Interviewer: The target is a type II toxin-antitoxin system death-on-curing family toxin from Actinomycetes.

Target sequence: MSSAAVIYLDASLIVEITTLTLRQNEQDDAVVRDYGLLESAAHRPRSSSFGVEHYPGLFDKAAALMQSLARNHVFVDGNKRAAWNCTATFLEVNGAPLIEPVDQDRAEAFVLDVATGSLGDIEDIATALRTFHAAG

Starting minibinder: SALEEFVRYTRERSPDYEEYARLFRRLYAMLVERHRREVGEEPTEEERRRFEREVYRTYVRVFLLLEGRLGGLNRRRR

Here is the predicted structure of the unmutated complex.
């Protein structure tokens, strides 16, 4: 499966998703702490070297996005929820929807494990994401 | 349409309905662009309705699922 048909989230969409995430909790708009890290997070899923994608599978791409948003402190606030919402949005629009019902405690623990580094490797994050999402 | 129904639904329940509508139109446009790249043609009416449902599903399944979690948010379900 190539990435030719994959929809990627750009930096502005990541900010928009995060702003709505914060506003659901009656907070203000998202504040980007580091625009370089924001652009890096947006680009990472499609990154390549010498024509070879670093993250060739859809779930590898999602894991890269999630890891970047959960760990790199792109925003002043809301990084963990941004990581979940952006990653889930990415997977949904690419045909890998959440499997219902979702165990909310397990989902929360998963995001915390990514954010703390307890679940750090892309392969492990991707494997966990496959347990939450239907294969497209 | 599902998008029109969603906008009406959020307007009744959220002060941020304009922001949600903007996000939905943007996600919808992304699905249409992907279709154009893959198929080389405009989506049919049936395909457009399917894309609208996918956008609505994204909102319901993604944005509402962990509301009030992750980060010590002080919200209770309204």

Designer: All structures and binding effects here are computed predictions, not measurements.

Interviewer: What happens with the binder mutations T58I and E67S?

Designer: The variant is predicted to bind better and becomes the running best. In helix 3, I58 keeps threonine's contact with target E92 but leaves T89, while binder R61 gains packing against E92. Position 67 only grazes target Q24 either way. Neither mutation can be credited alone.

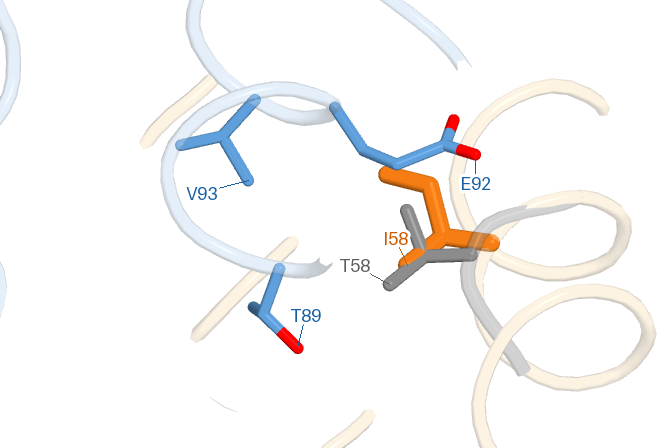
T58I beside target T89, E92 and V93, with the old side chain gray, the new one orange and target residues blue. Each close-up shows one of several predicted models, with close polar atoms joined by dashes; only those that persist from model to model count as bonds in the text.

Interviewer: And F63L with L66I, also in helix 3?

Designer: The calculation disfavors them. F63 lies against target I17, L20 and Q24, whereas leucine meets N85 and keeps the backbone hydrogen bond to Q24. Position 66 trades target Q104 for V102. Uncovering the nonpolar I17 and L20 may be the cost.

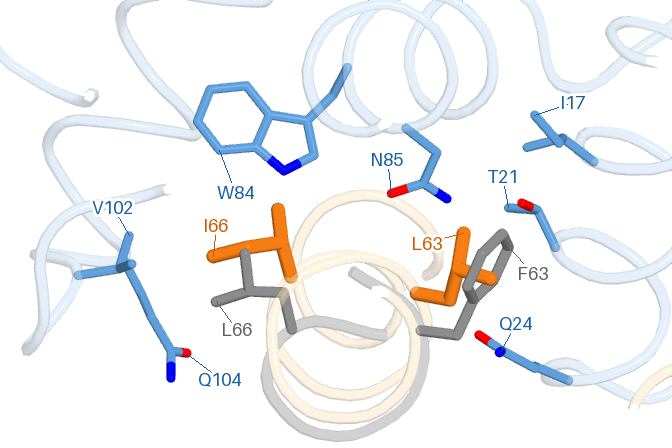
F63L and L66I among target I17, Q24, W84, N85 and V102.

Interviewer: How about D16K and M30V?

Designer: That variant is predicted to bind worse. Lysine at loop position 16 removes the salt bridge to target R23. In helix 2, methionine spans target I7 and L13, while the shorter valine reaches only I7. Either change could contribute.

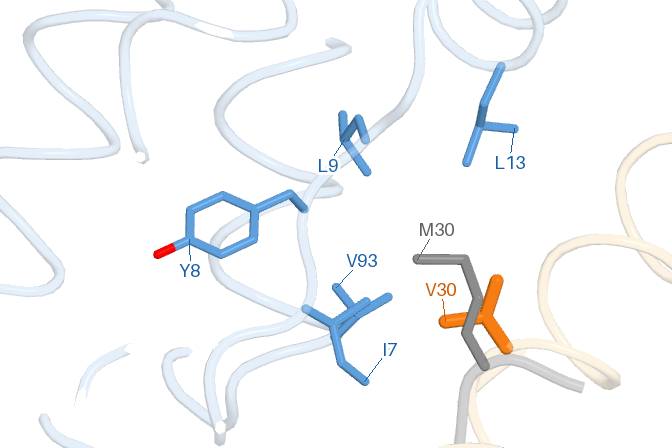
M30V near target I7, L13 and V93.

Interviewer: What do V62L and R77Y do?

Designer: They are predicted to be damaging. The binder shifts, and position 62 leaves target N85 and A88, merely brushing T89. In the tail, Y77 gains contact with target K80 and a hydrogen bond to E108, apparently too little to compensate.

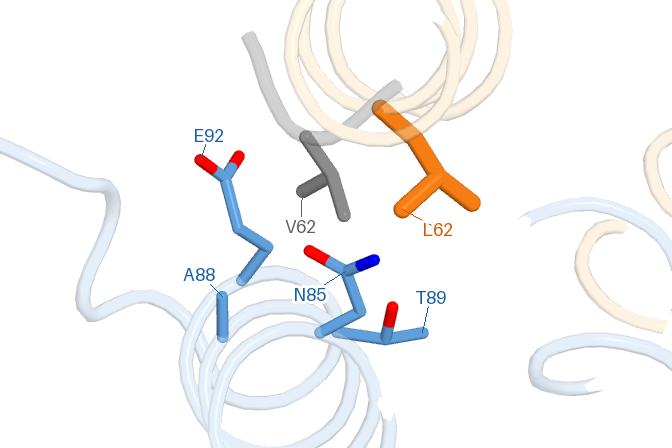
V62L with target N85, A88, T89 and E92.

Interviewer: Suppose we combine D16E, Y20V, L73E and R77N?

Designer: Predicted binding is about the same, so the running best stays. The salt bridge from 16 to target R23 and the hydrogen bond from 20 to target Q24 disappear. E73 gives up leucine's packing but pairs with target K80 and hydrogen-bonds to the G78 and N79 backbone, perhaps offsetting those losses. Position 77 stays free.

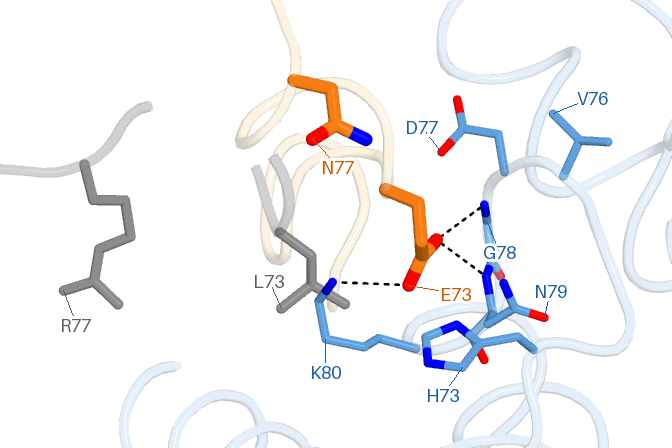
L73E and R77N near target D77, G78, N79 and K80, with the old binder overlaid on the new pose.

Interviewer: What about M30R, R34K, E38R and L73K?

Designer: The calculation strongly disfavors this variant. R30 adds a salt bridge to target D10, but K34 loses arginine's hydrogen bond to the target V93 backbone, and K73 abandons target K80, R81, E108 and V111. Position 38 has no stable partner either way. The damage cannot be assigned to one mutation.

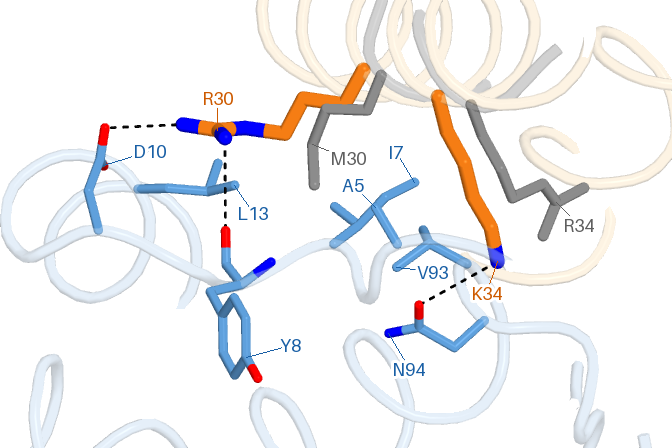
M30R and R34K around target I7, D10, L13 and V93.

Interviewer: And D16E, H35F, R37E and V62I?

Designer: This variant is predicted to bind far better and becomes the running best. The pose shifts, moving position 62 from target N85 and A88 to T89 and E92. Binder L31 now meets target I7, and binder R34 gains target A5 and a hydrogen bond to N94. E16 keeps the bridge to target R23, F35 makes no lasting contact, and E37 lets go of target A5.

Isoleucine keeps valine's branching near the backbone, which leucine lacks, while adding bulk. That may help reseat the helices, though V62I is not isolated here.

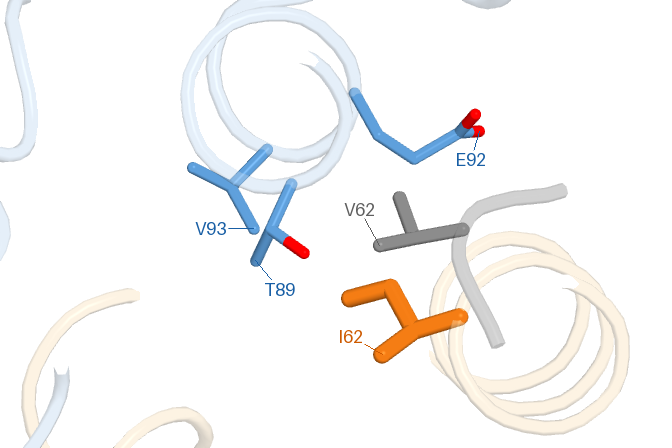
V62I beside target T89, E92 and V93, with the old binder overlaid on the new pose.

Interviewer: What comes of T44S and Y59M?

Designer: The calculation favors them, and both join the running best. Neither position steadily touches the target, before or after. Binder L73 gains target R81, and a backbone hydrogen bond to target Q24 passes from binder S67 to L66, but the contacts offer no clear explanation.

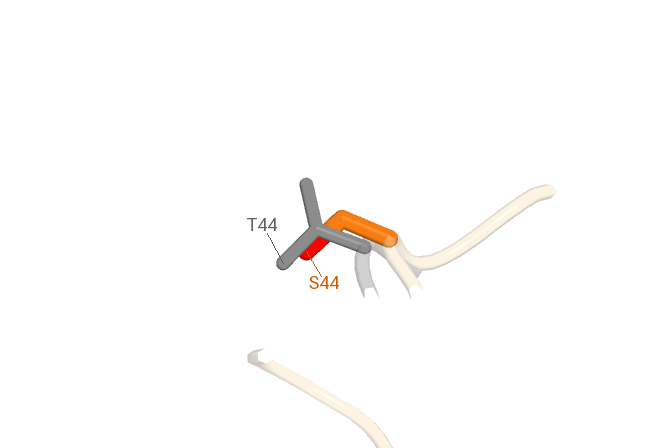
T44S, with no target residue close enough to draw.

Interviewer: How do E19V, L23S, L65M and G72Y fare?

Designer: Worse binding is predicted. V19 loses the salt bridge to target R23, and S23 exchanges nonpolar contact with target I17 for a hydrogen bond to target E16. M65 trades target N85 for T89, and Y72 loses a backbone hydrogen bond to target Q104. Helix 2 also releases target L13, suggesting a looser hydrophobic fit.

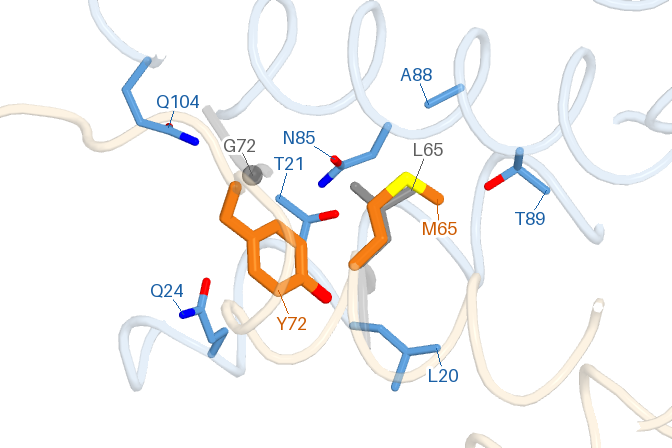
L65M and G72Y near target N85, A88, T89 and Q104.

Interviewer: What of M30V, R34Q, I58V and L73F?

Designer: Together they are predicted to be damaging. V30 hardly reaches target I7, and Q34 loses arginine's hydrogen bonds to target V93 and N94, so side-chain length may matter at both. V58 still meets target V93, while F73 leaves the patch around target W84 and V111.

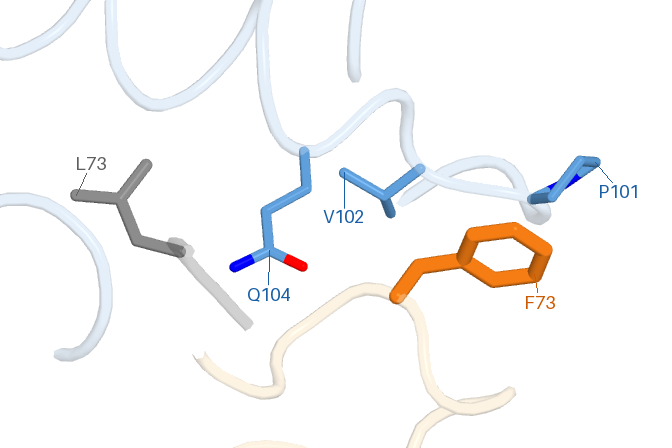
L73F with target P101, V102 and Q104, the old binder overlaid on the new pose.

Interviewer: And E37T with L66G?

Designer: The pair is disfavored by the calculation. Position 37 has little contact to lose, but L66 rests against target I17, L20 and N85. Glycine loses all of that, and the binder shifts. The missing side chain and glycine's poor helix-forming tendency are plausible causes.

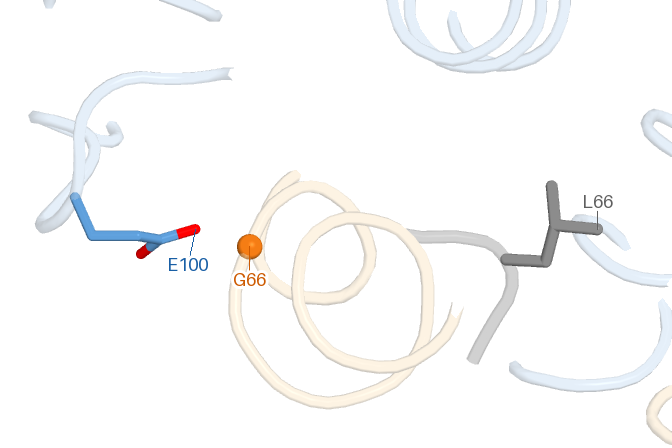
L66G with target E100, the old binder overlaid on the new pose.

Interviewer: Where do L23K, R61E, L70P and N74L lead?

Designer: To much worse predicted binding. R61 forms salt bridges with target E92 and E100 and a hydrogen bond to the L98 backbone. Glutamate loses these and puts negative charge beside E92, a likely penalty. K23 also leaves target I17 and P70 leaves target E100, although L74 gains packing around target T21 and R81.

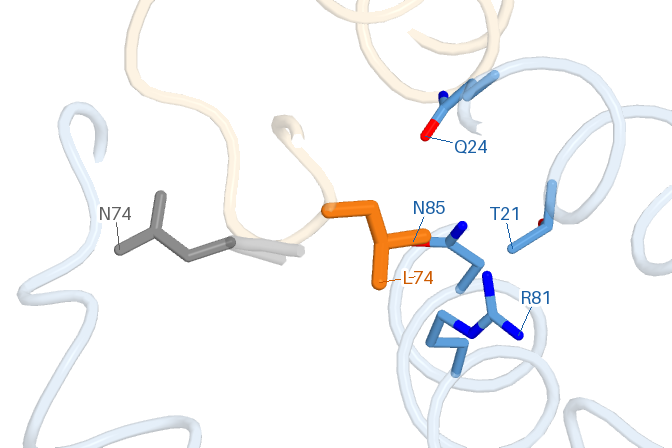
N74L among target T21, Q24, R81 and N85, with the old binder overlaid on the new pose.

Interviewer: What about E16Q, S67L, N74Y and R75Q?

Designer: They are predicted to be tolerated, leaving the running best unchanged. Q16 stays against target R23 without the salt bridge, suggesting that this charge is dispensable. Y74 picks up target N25, while positions 67 and 75 remain peripheral.

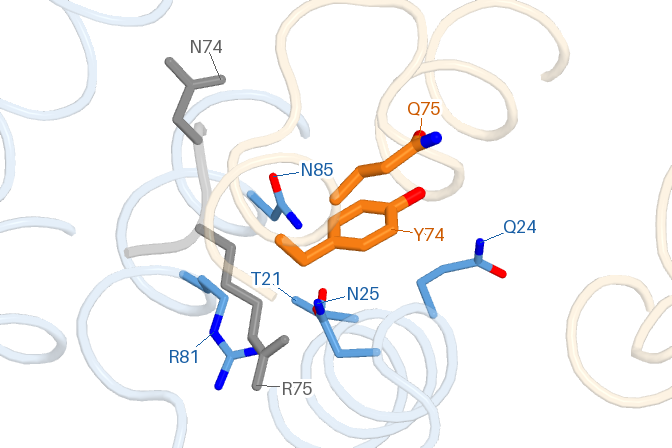
N74Y and R75Q near target Q24, N25 and R81, with the old binder overlaid on the new pose.

Interviewer: And M30L with L73R?

Designer: The calculation sees little difference, so neither is kept. L30 holds target I7 but loses L13, and R73 gives up leucine's whole patch of target R81, W84, A107, E108 and V111. Those contacts look extensive yet seem unnecessary, which cautions against blaming position 73 for earlier setbacks.

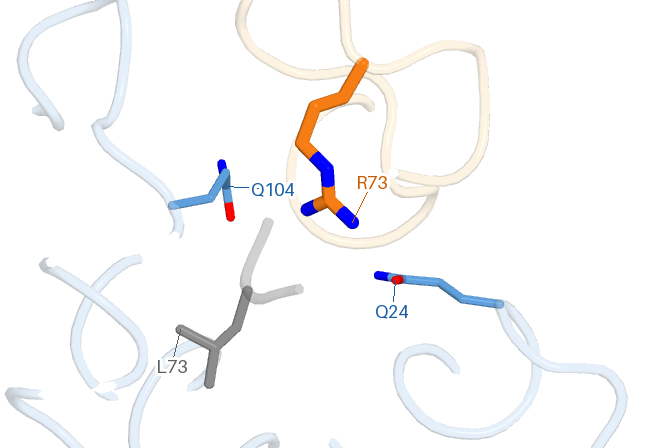
L73R with target Q24 and Q104, the old binder overlaid on the new pose.

Interviewer: How does the variant with E16G and L66M do?

Designer: It is predicted to bind worse. G16 loses target R23 entirely. M66 keeps target I17 and L20 but loses N85 and the backbone hydrogen bond to Q24. That bond also vanishes in a tolerated variant, so the other losses seem likelier causes.

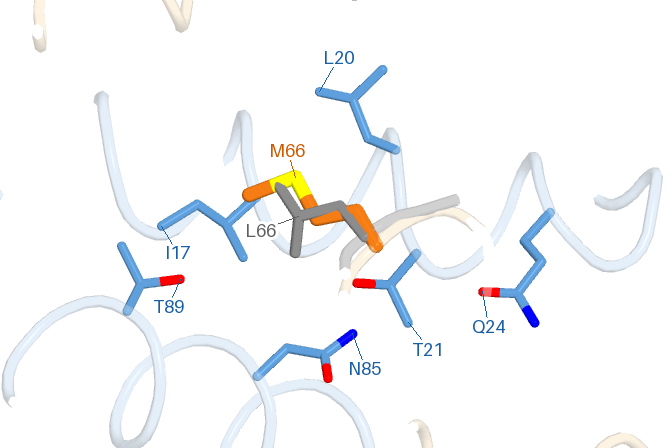
L66M beside target I17, L20, Q24 and N85.

Interviewer: What happens with E19L, L31E, L70M and N74R?

Designer: Predicted binding holds level, and the running best stands. L19 replaces the salt bridge to target R23 with packing against L20 and R23, while R74 gains bridges to target D105 and E108, possibly an even exchange. E31 and M70 still touch target I7 and E100, respectively.

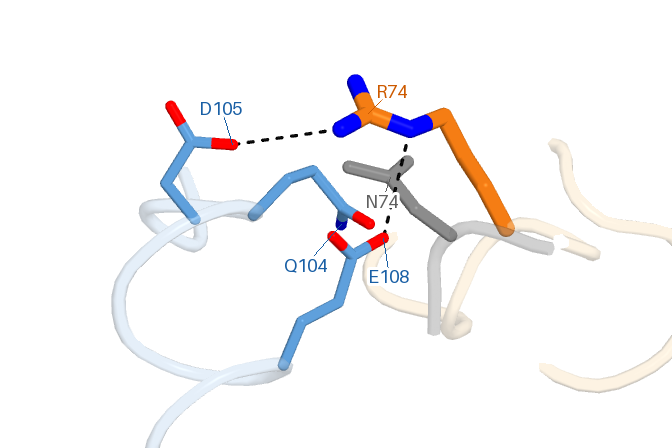
N74R near target Q104, D105 and E108.

Interviewer: And E19L and N74R alongside E16D and G71N?

Designer: These are predicted to be neutral and are not carried forward. L19 and R74 make much the same exchange, and D16 preserves the bridge to target R23. N71 adds target V102 and a hydrogen bond to Q104, but binder R61 loses its bonds to target L98 and E100, perhaps cancelling the gain.

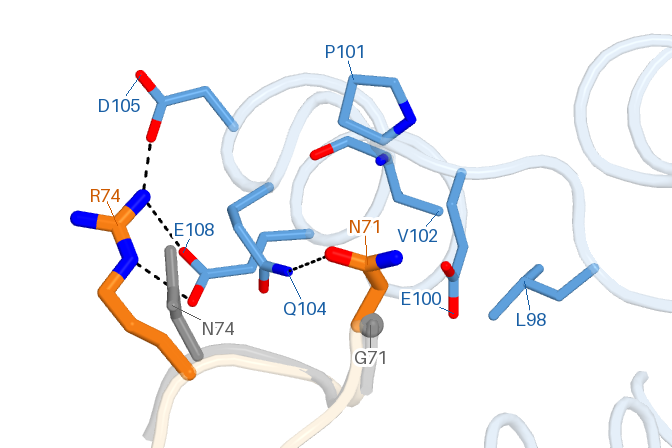
G71N and N74R among target V102, Q104, D105 and E108.

Interviewer: What do L65D, L70Q, L73F and R75L do?

Designer: The calculation disfavors them. D65 loses leucine's packing against target N85 and A88 and sits near the acidic E92 and E100, where repulsion is likely. Q70 leaves target E100. F73 retains target W84 and A107, and L75 settles around target R81 and V111, without rescuing the variant.

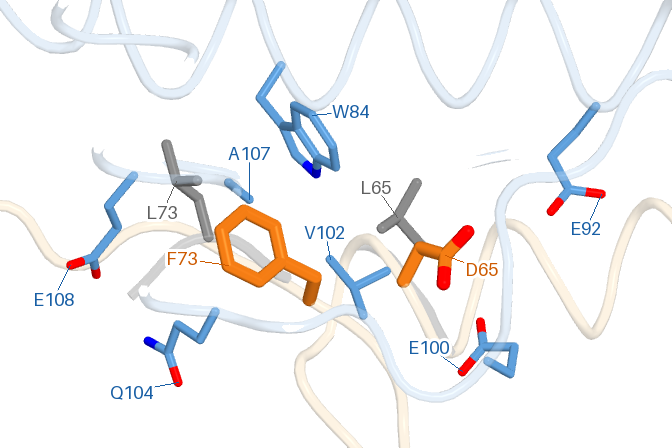
L73F and L65D near target W84, E92, E100 and A107, with the old binder overlaid on the new pose.

Interviewer: How about I58V, L65Q, L66I and G71R?

Designer: The set is predicted to be tolerated, with no gain. V58 keeps target V93, Q65 lies against target W84 and A88, and I66 retains target L20 and N85 but not I17. R71 loses the backbone hydrogen bond to target W84. Glutamine's acceptance at 65 suggests that aspartate's charge matters more than its polarity.

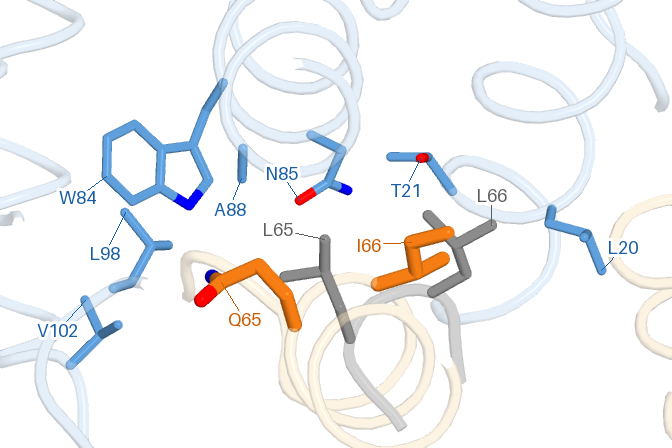
L66I and L65Q beside target L20, W84, N85 and A88.

Interviewer: Which design is best overall?

Designer: The one carrying D16E, H35F, R37E, T44S, T58I, Y59M, V62I and E67S. It is predicted to bind far better than the start, with a confidently modelled interface.

Its sequence: SALEEFVRYTRERSPEYEEYARLFRRLYAMLVERFREEVGEEPSEEERRRFEREVYRIMVRIFLLLSGRLGGLNRRRR

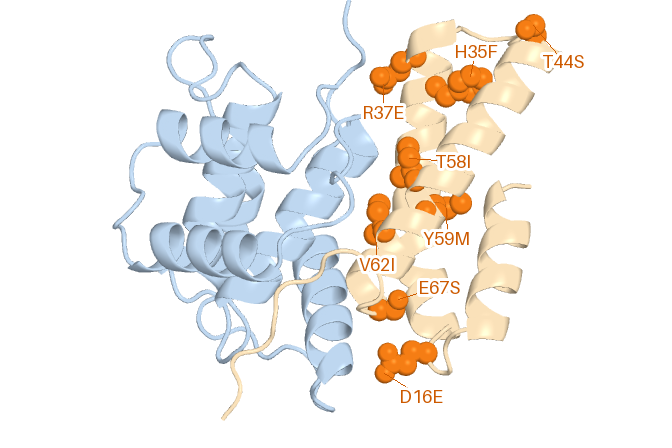
The final complex, with the target pale blue, the binder pale orange and side chains that differ from the start as orange spheres.

Interviewer: So what does this target want from a binder?

Designer: The predictions favor a hydrophobic face across helices 2 and 3, though every variant combines mutations, so single-position preferences are inferences. Binder Y20, L23, L27, M30 and L31 cover target I7, L13, I17 and L20. Binder I58, I62 and L65 follow the target helix from N85 to V93, and binder L66 links both surfaces. Methionine or leucine suits position 30, isoleucine suits 62, and leucine or isoleucine suits 66 in the final pose.

Around that face, the predictions favor arginine at 34 for hydrogen bonds to the target backbone, arginine at 61 for target E92 and E100, and an acid or glutamine at 16 beside target R23. They argue against acids at 61 or 65, glycine at 16 or 66, lysine at 16, polar residues at 23 and valine at 30. The binder's tail is more forgiving, and new contacts there bring no clear predicted advantage.